# Side-chain changes in a minibinder against a Pseudomonas GCN5 N-acetyltransferase

The binder covers a surface of the Pseudomonas N-acetyltransferase GCN5 built from short stretches of helix, the loops beside them and a little of one strand. Nonpolar side chains, charged groups and exposed backbone all lie within this patch. The 91-residue binder meets it mainly through its first two helices.

Target sequence: MASVQLPTSLDTARLRLVRPDLELAPRLAEALNASYGLHQDFLSWSKPHWSTGDTRDSLRRALEDFPQPVGEKKFFLLLRAETEPLVGCVGLKPRSGDEGGFDLGYWVRQGHARQGLMKEALAALIGQLAGQPLGLTTSSANIASQRLAQAVGFQCIQTITAARRSATFGICDTLVYQRPAL

Starting binder sequence: MSKAERFALHLEQLVEYMSDDDDPEDVRIFFEFLMDFFAKIESDSEIAEVLSYVSEESLERMVFVYEKRASDERSLTIYGLLRAALRRKRQ

Computed backbone of the complex, before any changes:
Amino acid sequence: MASVQLPTSLDTARLRLVRPDLELAPRLAEALNASYGLHQDFLSWSKPHWSTGDTRDSLRRALEDFPQPVGEKKFFLLLRAETEPLVGCVGLKPRSGDEGGFDLGYWVRQGHARQGLMKEALAALIGQLAGQPLGLTTSSANIASQRLAQAVGFQCIQTITAARRSATFGICDTLVYQRPAL
Amino acid sequence: MSKAERFALHLEQLVEYMSDDDDPEDVRIFFEFLMDFFAKIESDSEIAEVLSYVSEESLERMVFVYEKRASDERSLTIYGLLRAALRRKRQ
Repeated sequence: MASVQLPTSLDTARLRLVRPDLELAPRLAEALNASYGLHQDFLSWSKPHWSTGDTRDSLRRALEDFPQPVGEKKFFLLLRAETEPLVGCVGLKPRSGDEGGFDLGYWVRQGHARQGLMKEALAALIGQLAGQPLGLTTSSANIASQRLAQAVGFQCIQTITAARRSATFGICDTLVYQRPAL
Repeated sequence: MSKAERFALHLEQLVEYMSDDDDPEDVRIFFEFLMDFFAKIESDSEIAEVLSYVSEESLERMVFVYEKRASDERSLTIYGLLRAALRRKRQ
């Protein structure tokens, strides 16, 4: 059974990536509430309003999941600035089976993709995952996500036709990306 | 929020991933992603509407890319729409 050590936190040039912490609940609510316009098309869990109670409950589940072998490992992106606003999230879902690896999911706060902040976060986390095969899926209509996946070394290996729907783009496909273990 | 406004949010996100340098390979790559994005919009009039919601900064960045790369009829049409939108934003 393959295992990997994940950092308690990870600093990049502009970001601090942190594990789930209940103290993040107000900042998580602020980020999600600012982002519904962008998020509604491609994130099925997105909703127009998040209370601090809602985000505290989400963070509690993320805390419970993190230490479990099959649990998702979420890292939240804090911008290195005086107030350290929350600007995104990357989730690593462990794959089952002997090959190991992770399926990645991510979201960026609306208006905070500037100058490749999520690319910077993904590159740093991927660097911690040497030797692990990685996967992700995204919509054929989500061109920004496709660009980001390619920029960090993923390649599209399969198209599953008509497998997704969005309000803005209608029926679209699921694109399956992989990044081989190196 | 209208459909055009939602398109504009997604376009802004894509433009935000562009680097500021003038490396020809980076410009070529972003040009191809922008062409793919605009291909998702059914008509030139809808593209013009979407661009009316896009910031001046993002329009300037896209004009820069198309100025360097536009060559076929379709890309030159989009370049014209981008320039027209930028002119309106500056009025």

Every structure and outcome here is a computational prediction, not a measurement. Each trial alters the best design so far, and its changes are carried forward only if they improve on it.

## Trial 1: R6N and I29Q

With R6N and I29Q, the complex is predicted to form less readily. In binder helix 1, asparagine keeps arginine's hydrogen bond to target T168. In helix 2, glutamine only grazes target R147, against which isoleucine rests. Binder M1 and F33 also lose contact with target G37 and Q146, respectively. Looser packing may be the cost, but either change could be responsible.

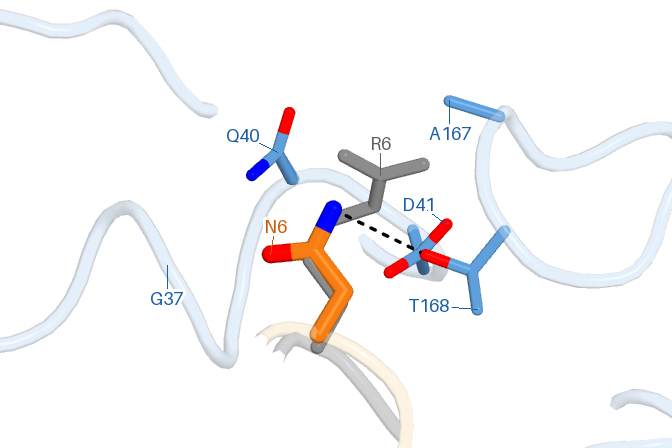
R6N near target Q40, D41 and T168, with the old side chain gray, the new one orange and target residues blue. In every panel, a dashed line is a polar contact in that particular model; the description keeps to bonds found in a majority of the models.

## Trial 2: H10W

The H10W mutant shows greatly diminished predicted binding. Histidine, in helix 1, sits among target L38, F42 and F169 and hydrogen-bonds to target D41. The variant cannot be placed reliably on the target, so its contacts are unknown. Tryptophan's double ring is probably too large for this site.

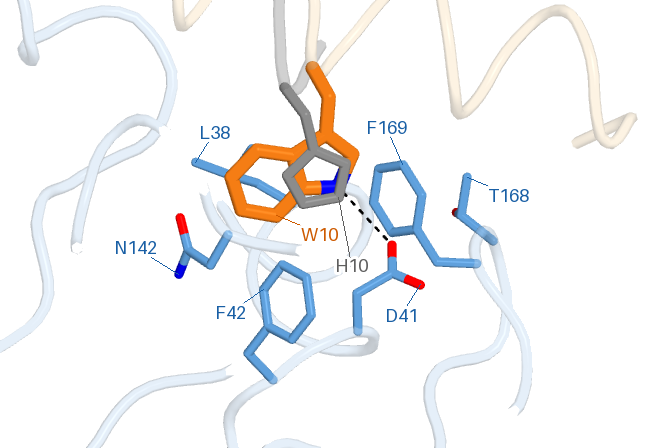
H10W with target L38, D41, F42 and F169.

## Trial 3: L14F and E57K

By the model's reckoning, the variant with L14F and E57K binds more weakly than the best design so far. Phenylalanine in helix 1 touches target I143 and A144, as leucine does, but binder F37 loses its own contact with I143. In helix 4, lysine replaces a salt bridge to target R114 with a nearby like charge. Repulsion and crowding are both plausible, and this trial cannot separate them.

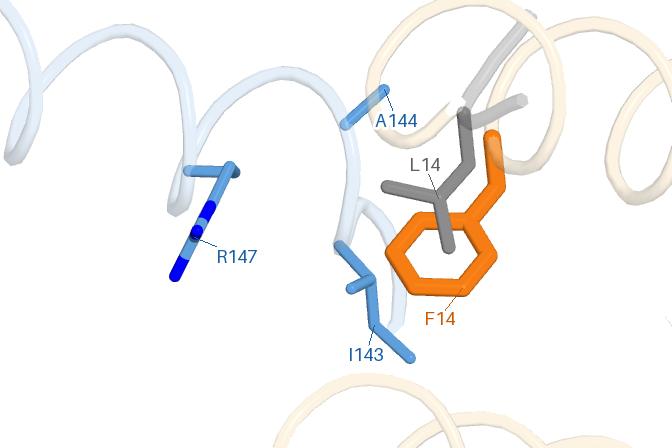
L14F with target I143, A144 and R147.

## Trial 4: R6H and E16F

Together, R6H and E16F render the binder far less potent in the prediction. Beforehand, binder R6 hydrogen-bonds to target T168, while E16, late in helix 1, bonds to the backbone of target A113 and Q115. No dependable arrangement emerges for the variant. Phenylalanine's side chain cannot make such bonds, though the shorter reach of histidine may also matter.

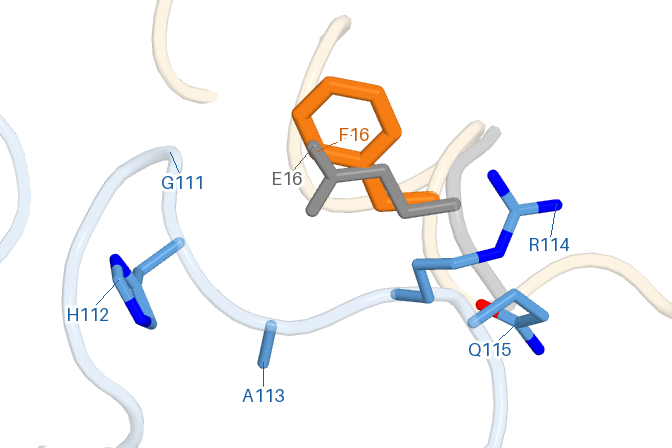
E16F beside the target loop from G111 to Q115.

## Trial 5: E16D

Modelled with the target, the E16D variant appears to be a stronger binder. Aspartate gives up glutamate's bond to target A113 and instead hydrogen-bonds to the backbone of target R114, Q115 and G116. Successive backbone NH groups can cradle a carboxylate, and a side chain shorter by one carbon seems to position it better. E16D is carried forward.

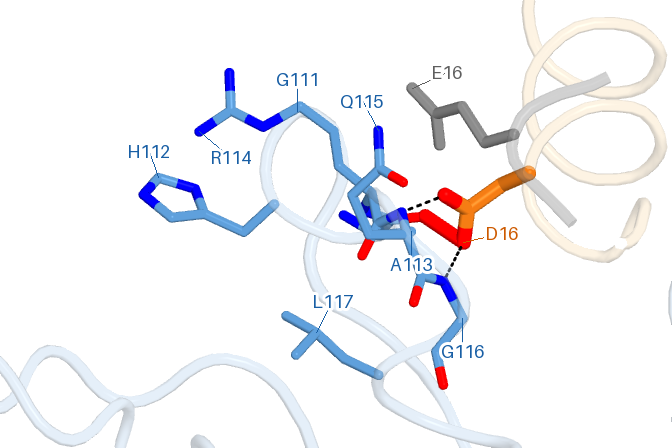
E16D with target A113, R114, Q115 and G116.

## Trial 6: Q13L and D26E

Once Q13L and D26E are added, the complex is expected to form more readily. Leucine in helix 1 keeps glutamine's contacts with target L38 and A144 and adds V108, giving nonpolar neighbours a nonpolar partner. In helix 2, glutamate just reaches target R147, whereas aspartate has no lasting contact. Binder R6 also gains a salt bridge to target D41. Burial and charge attraction may both help, and both changes are kept.

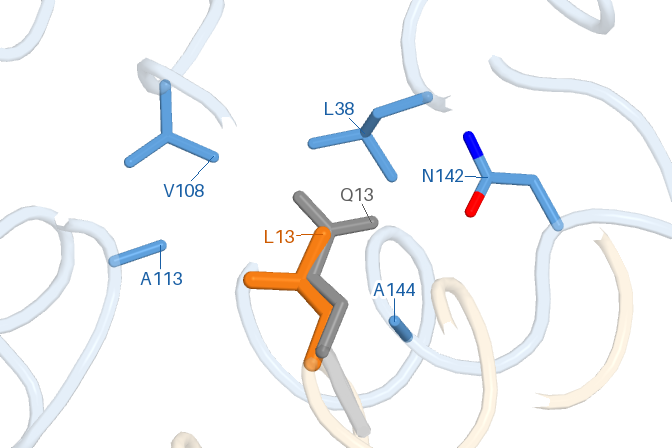
Q13L with target L38, V108 and A144.

## Trial 7: H10L

In the H10L mutant, computed binding is sharply diminished. Leucine still meets target F42 and F169, but loses target L38 and the hydrogen bond to D41. Binder L13 also parts from target L38. Taken with H10W, this suggests that the site needs a compact ring with a well-placed polar group, which hydrophobicity alone cannot replace.

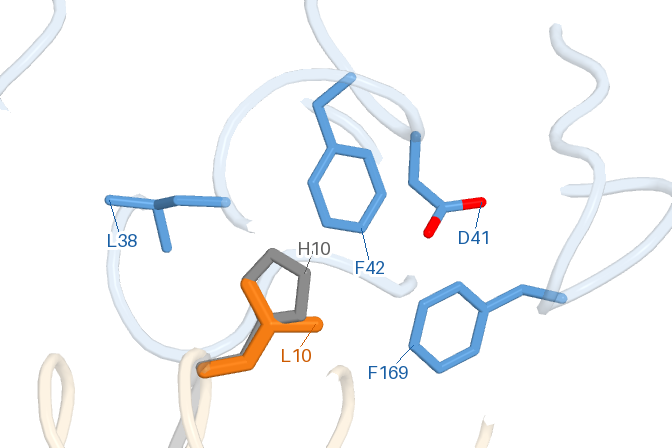
H10L with target L38, D41, F42 and F169.

## Trial 8: L14R

The model rates the L14R variant a much weaker binder than the best design so far. Leucine lies against target I143, A144 and R147, while the variant has no trustworthy placement. Arginine would bring a charge into a largely nonpolar contact, next to the positive R147, which is a likely reason for the loss.

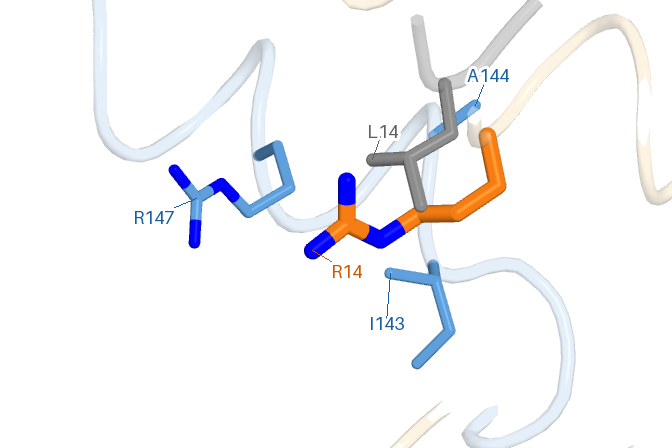
L14R with target I143, A144 and R147.

## Trial 9: L13F

L13F is predicted to make the binder far less potent. Phenylalanine retains target L38, V108 and A144 and even adds A113. However, binder R6 loses target Q40 and D41, and binder L9 loses target L38. The larger ring may lever helix 1 out of position, so a residue's own contacts can mislead when read alone.

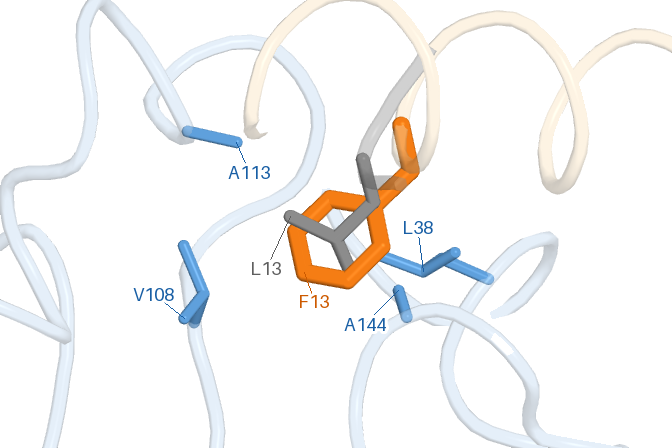
L13F with target L38, V108, A113 and A144.

## Trial 10: F30D

In the modelled complex, the F30D variant seems to bind more strongly. By this stage the phenylalanine in helix 2 has no consistent contact with the target, whereas aspartate forms a salt bridge with target R147. That arginine leaves binder Y17 and M18 and settles against binder I29. Trading an idle nonpolar ring for a complementary charge plausibly explains the gain, and F30D is carried forward.

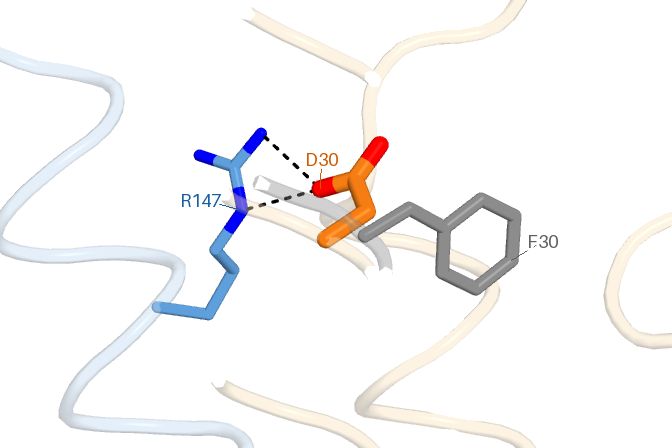
F30D with target R147.

## Trial 11: F7R and E57D

After F7R and E57D, the complex is predicted to form about as readily as before. Phenylalanine in helix 1 leans on target T168 and F169, but arginine only brushes F169. The shorter acid at binder position 57 loses its salt bridge to target R114. Unless the changes offset each other, neither original contact seems essential. Neither change is kept.

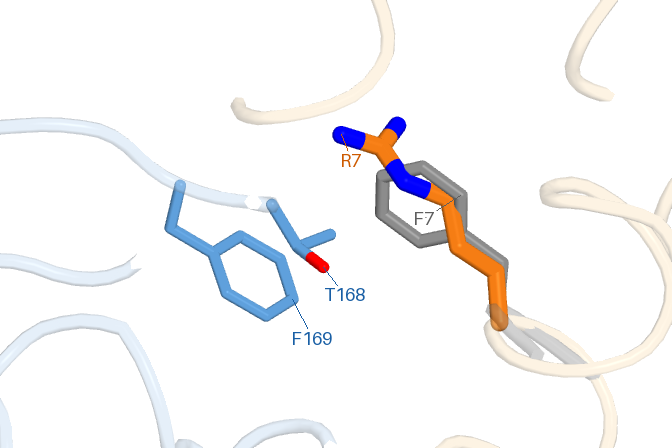
F7R with target T168 and F169.

## Trial 12: L9A and D16E

The mutant carrying L9A and D16E has diminished predicted binding. Leucine in helix 1 covers target G37, L38 and Q110, while alanine scarcely reaches the latter two. Glutamate still binds the target loop's backbone, through R114 and G116 instead of Q115 and G116. Trial 5 suggests that restoring glutamate costs something, and the lost packing may add to it.

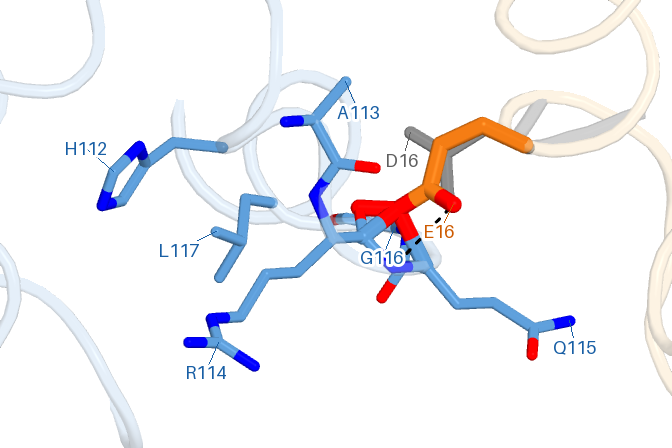
D16E with target A113, R114, Q115 and G116.

## Trial 13: R6K and F33V

According to the model, the variant with R6K and F33V is a weaker binder than the best design so far. Lysine keeps the hydrogen bond to target T168 but loses Q40. In helix 2, phenylalanine spans target I143, Q146 and R147, while valine reaches only R147. Reduced coverage of that target helix is a reasonable explanation, although neither change is tested alone.

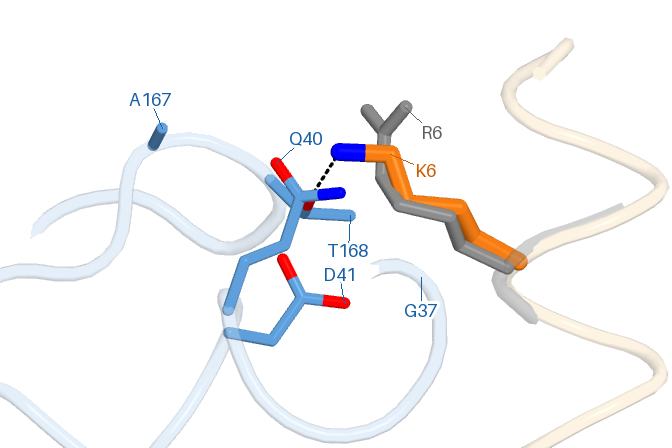
R6K with target Q40, D41 and T168.

## Trial 14: Y17W

Y17W leaves the binder's predicted potency about where it is. Like tyrosine, tryptophan at the end of helix 1 contacts target M118, A144 and L148 and keeps a backbone hydrogen bond to K119. It also reaches target V108 and S145, without evident benefit. The site appears to have room for either ring, and tyrosine stays.

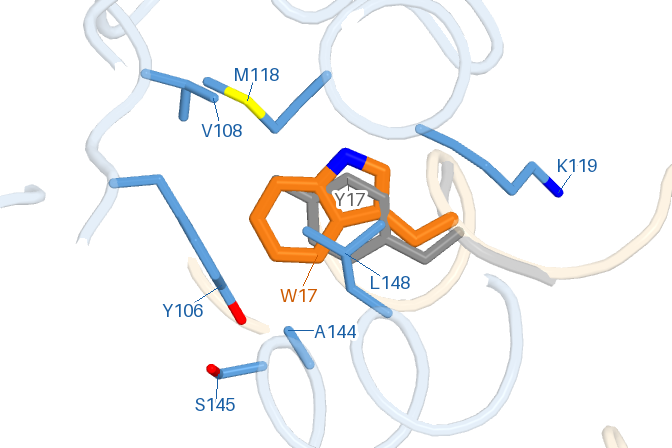
Y17W with target V108, M118, A144, S145 and L148.

## Trial 15: I29L and K40A

Modelled with the target, the variant bearing I29L and K40A seems no different as a binder. Binder residue 29 shifts from target R147 to Q150, and alanine gives up lysine's contact with target F169. Both helix 2 contacts look peripheral, and the changes are not retained.

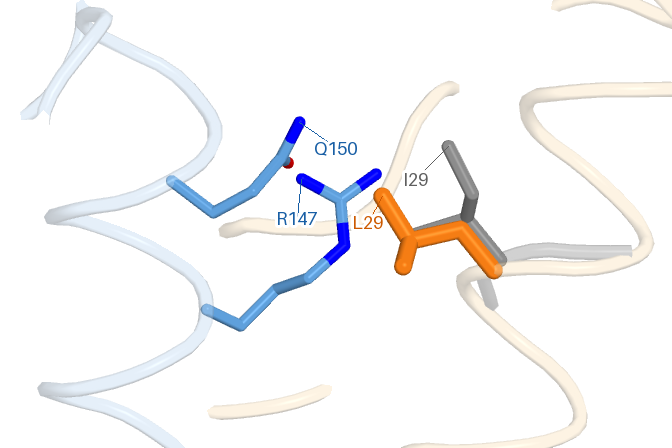
I29L with target R147 and Q150.

## Trial 16: L9F and M18Y

With L9F and M18Y, the complex is expected to form far less readily. Phenylalanine meets target G37, L38 and Q110, just as leucine does. In the loop after helix 1, residue 18 trades a backbone hydrogen bond to target K119 for contact with target R147. Binder Y17 and K40 lose target M118 and F169, respectively. Added bulk may displace the helix, but the contacts do not show which ring is responsible.

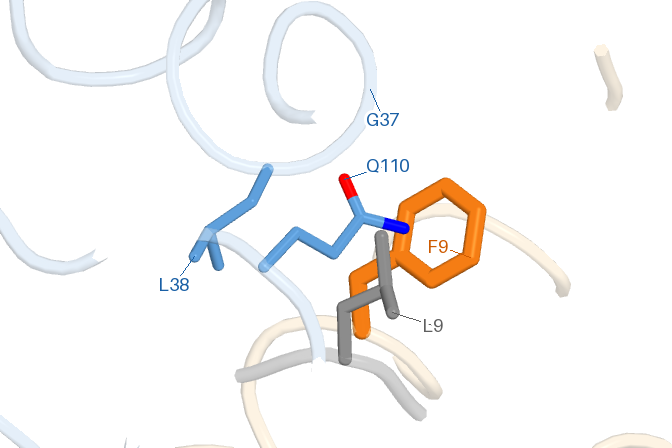
L9F with target G37, L38 and Q110.

## Trial 17: F7K

In the F7K mutant, predicted binding is preserved. Lysine lies along target T168 and F169 as phenylalanine does, presumably using the hydrocarbon part of its side chain. In agreement with trial 11, an aromatic ring seems unnecessary here. The change is not kept.

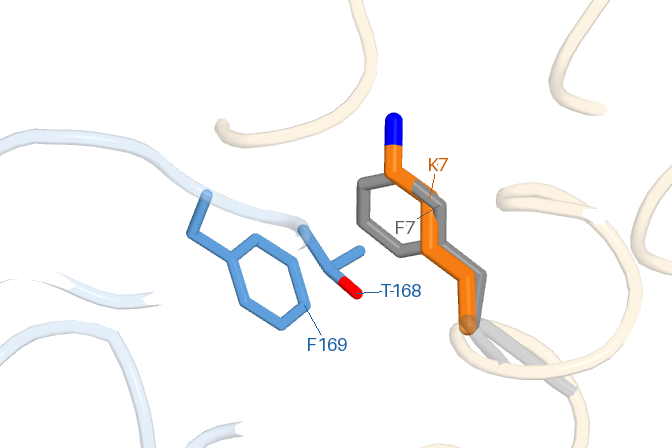
F7K with target T168 and F169.

## The resulting design

The best design overall comes from trial 10 and carries Q13L, E16D, D26E and F30D. It is predicted to bind far better than the starting design, and its interface is modelled with confidence.

Final binder sequence: MSKAERFALHLELLVDYMSDDDDPEEVRIDFEFLMDFFAKIESDSEIAEVLSYVSEESLERMVFVYEKRASDERSLTIYGLLRAALRRKRQ

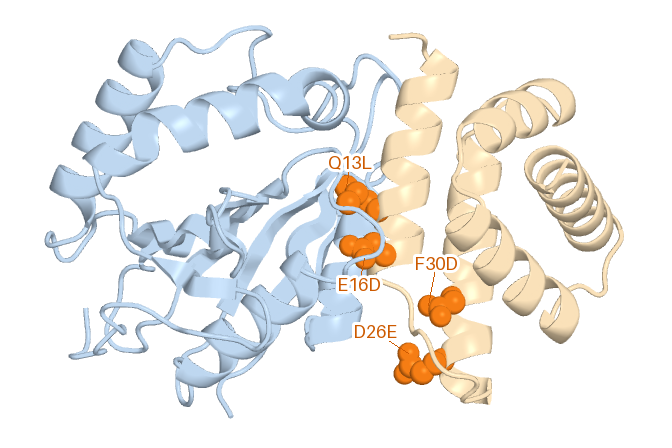
The whole final complex, with the target pale blue, the binder pale orange and side chains that differ from the start as orange spheres.

## What this target wants from a binder

The predictions favor a closely fitted helix 1. Binder position 10 prefers histidine, which combines packing with a hydrogen bond to target D41. Leucines suit positions 13 and 14, and probably 9, against the nonpolar surface around target L38, V108, I143 and A144. Position 16 prefers aspartate, facing the target's loop backbone, while position 17 accepts tyrosine or tryptophan.

On helix 2, the predictions favor acids near target R147, with direct evidence for binder D30 and only shared evidence for E26. A large nonpolar side chain at position 33 may also help. Binder position 7 tolerates lysine, and positions 29 and 40 tolerate the paired changes tried.

The changes to avoid are tryptophan or leucine at binder position 10, phenylalanine at 13 and arginine at 14. Paired trials also caution against larger rings at 9, 14, 16 and 18, and against a positive charge at 57, beside target R114.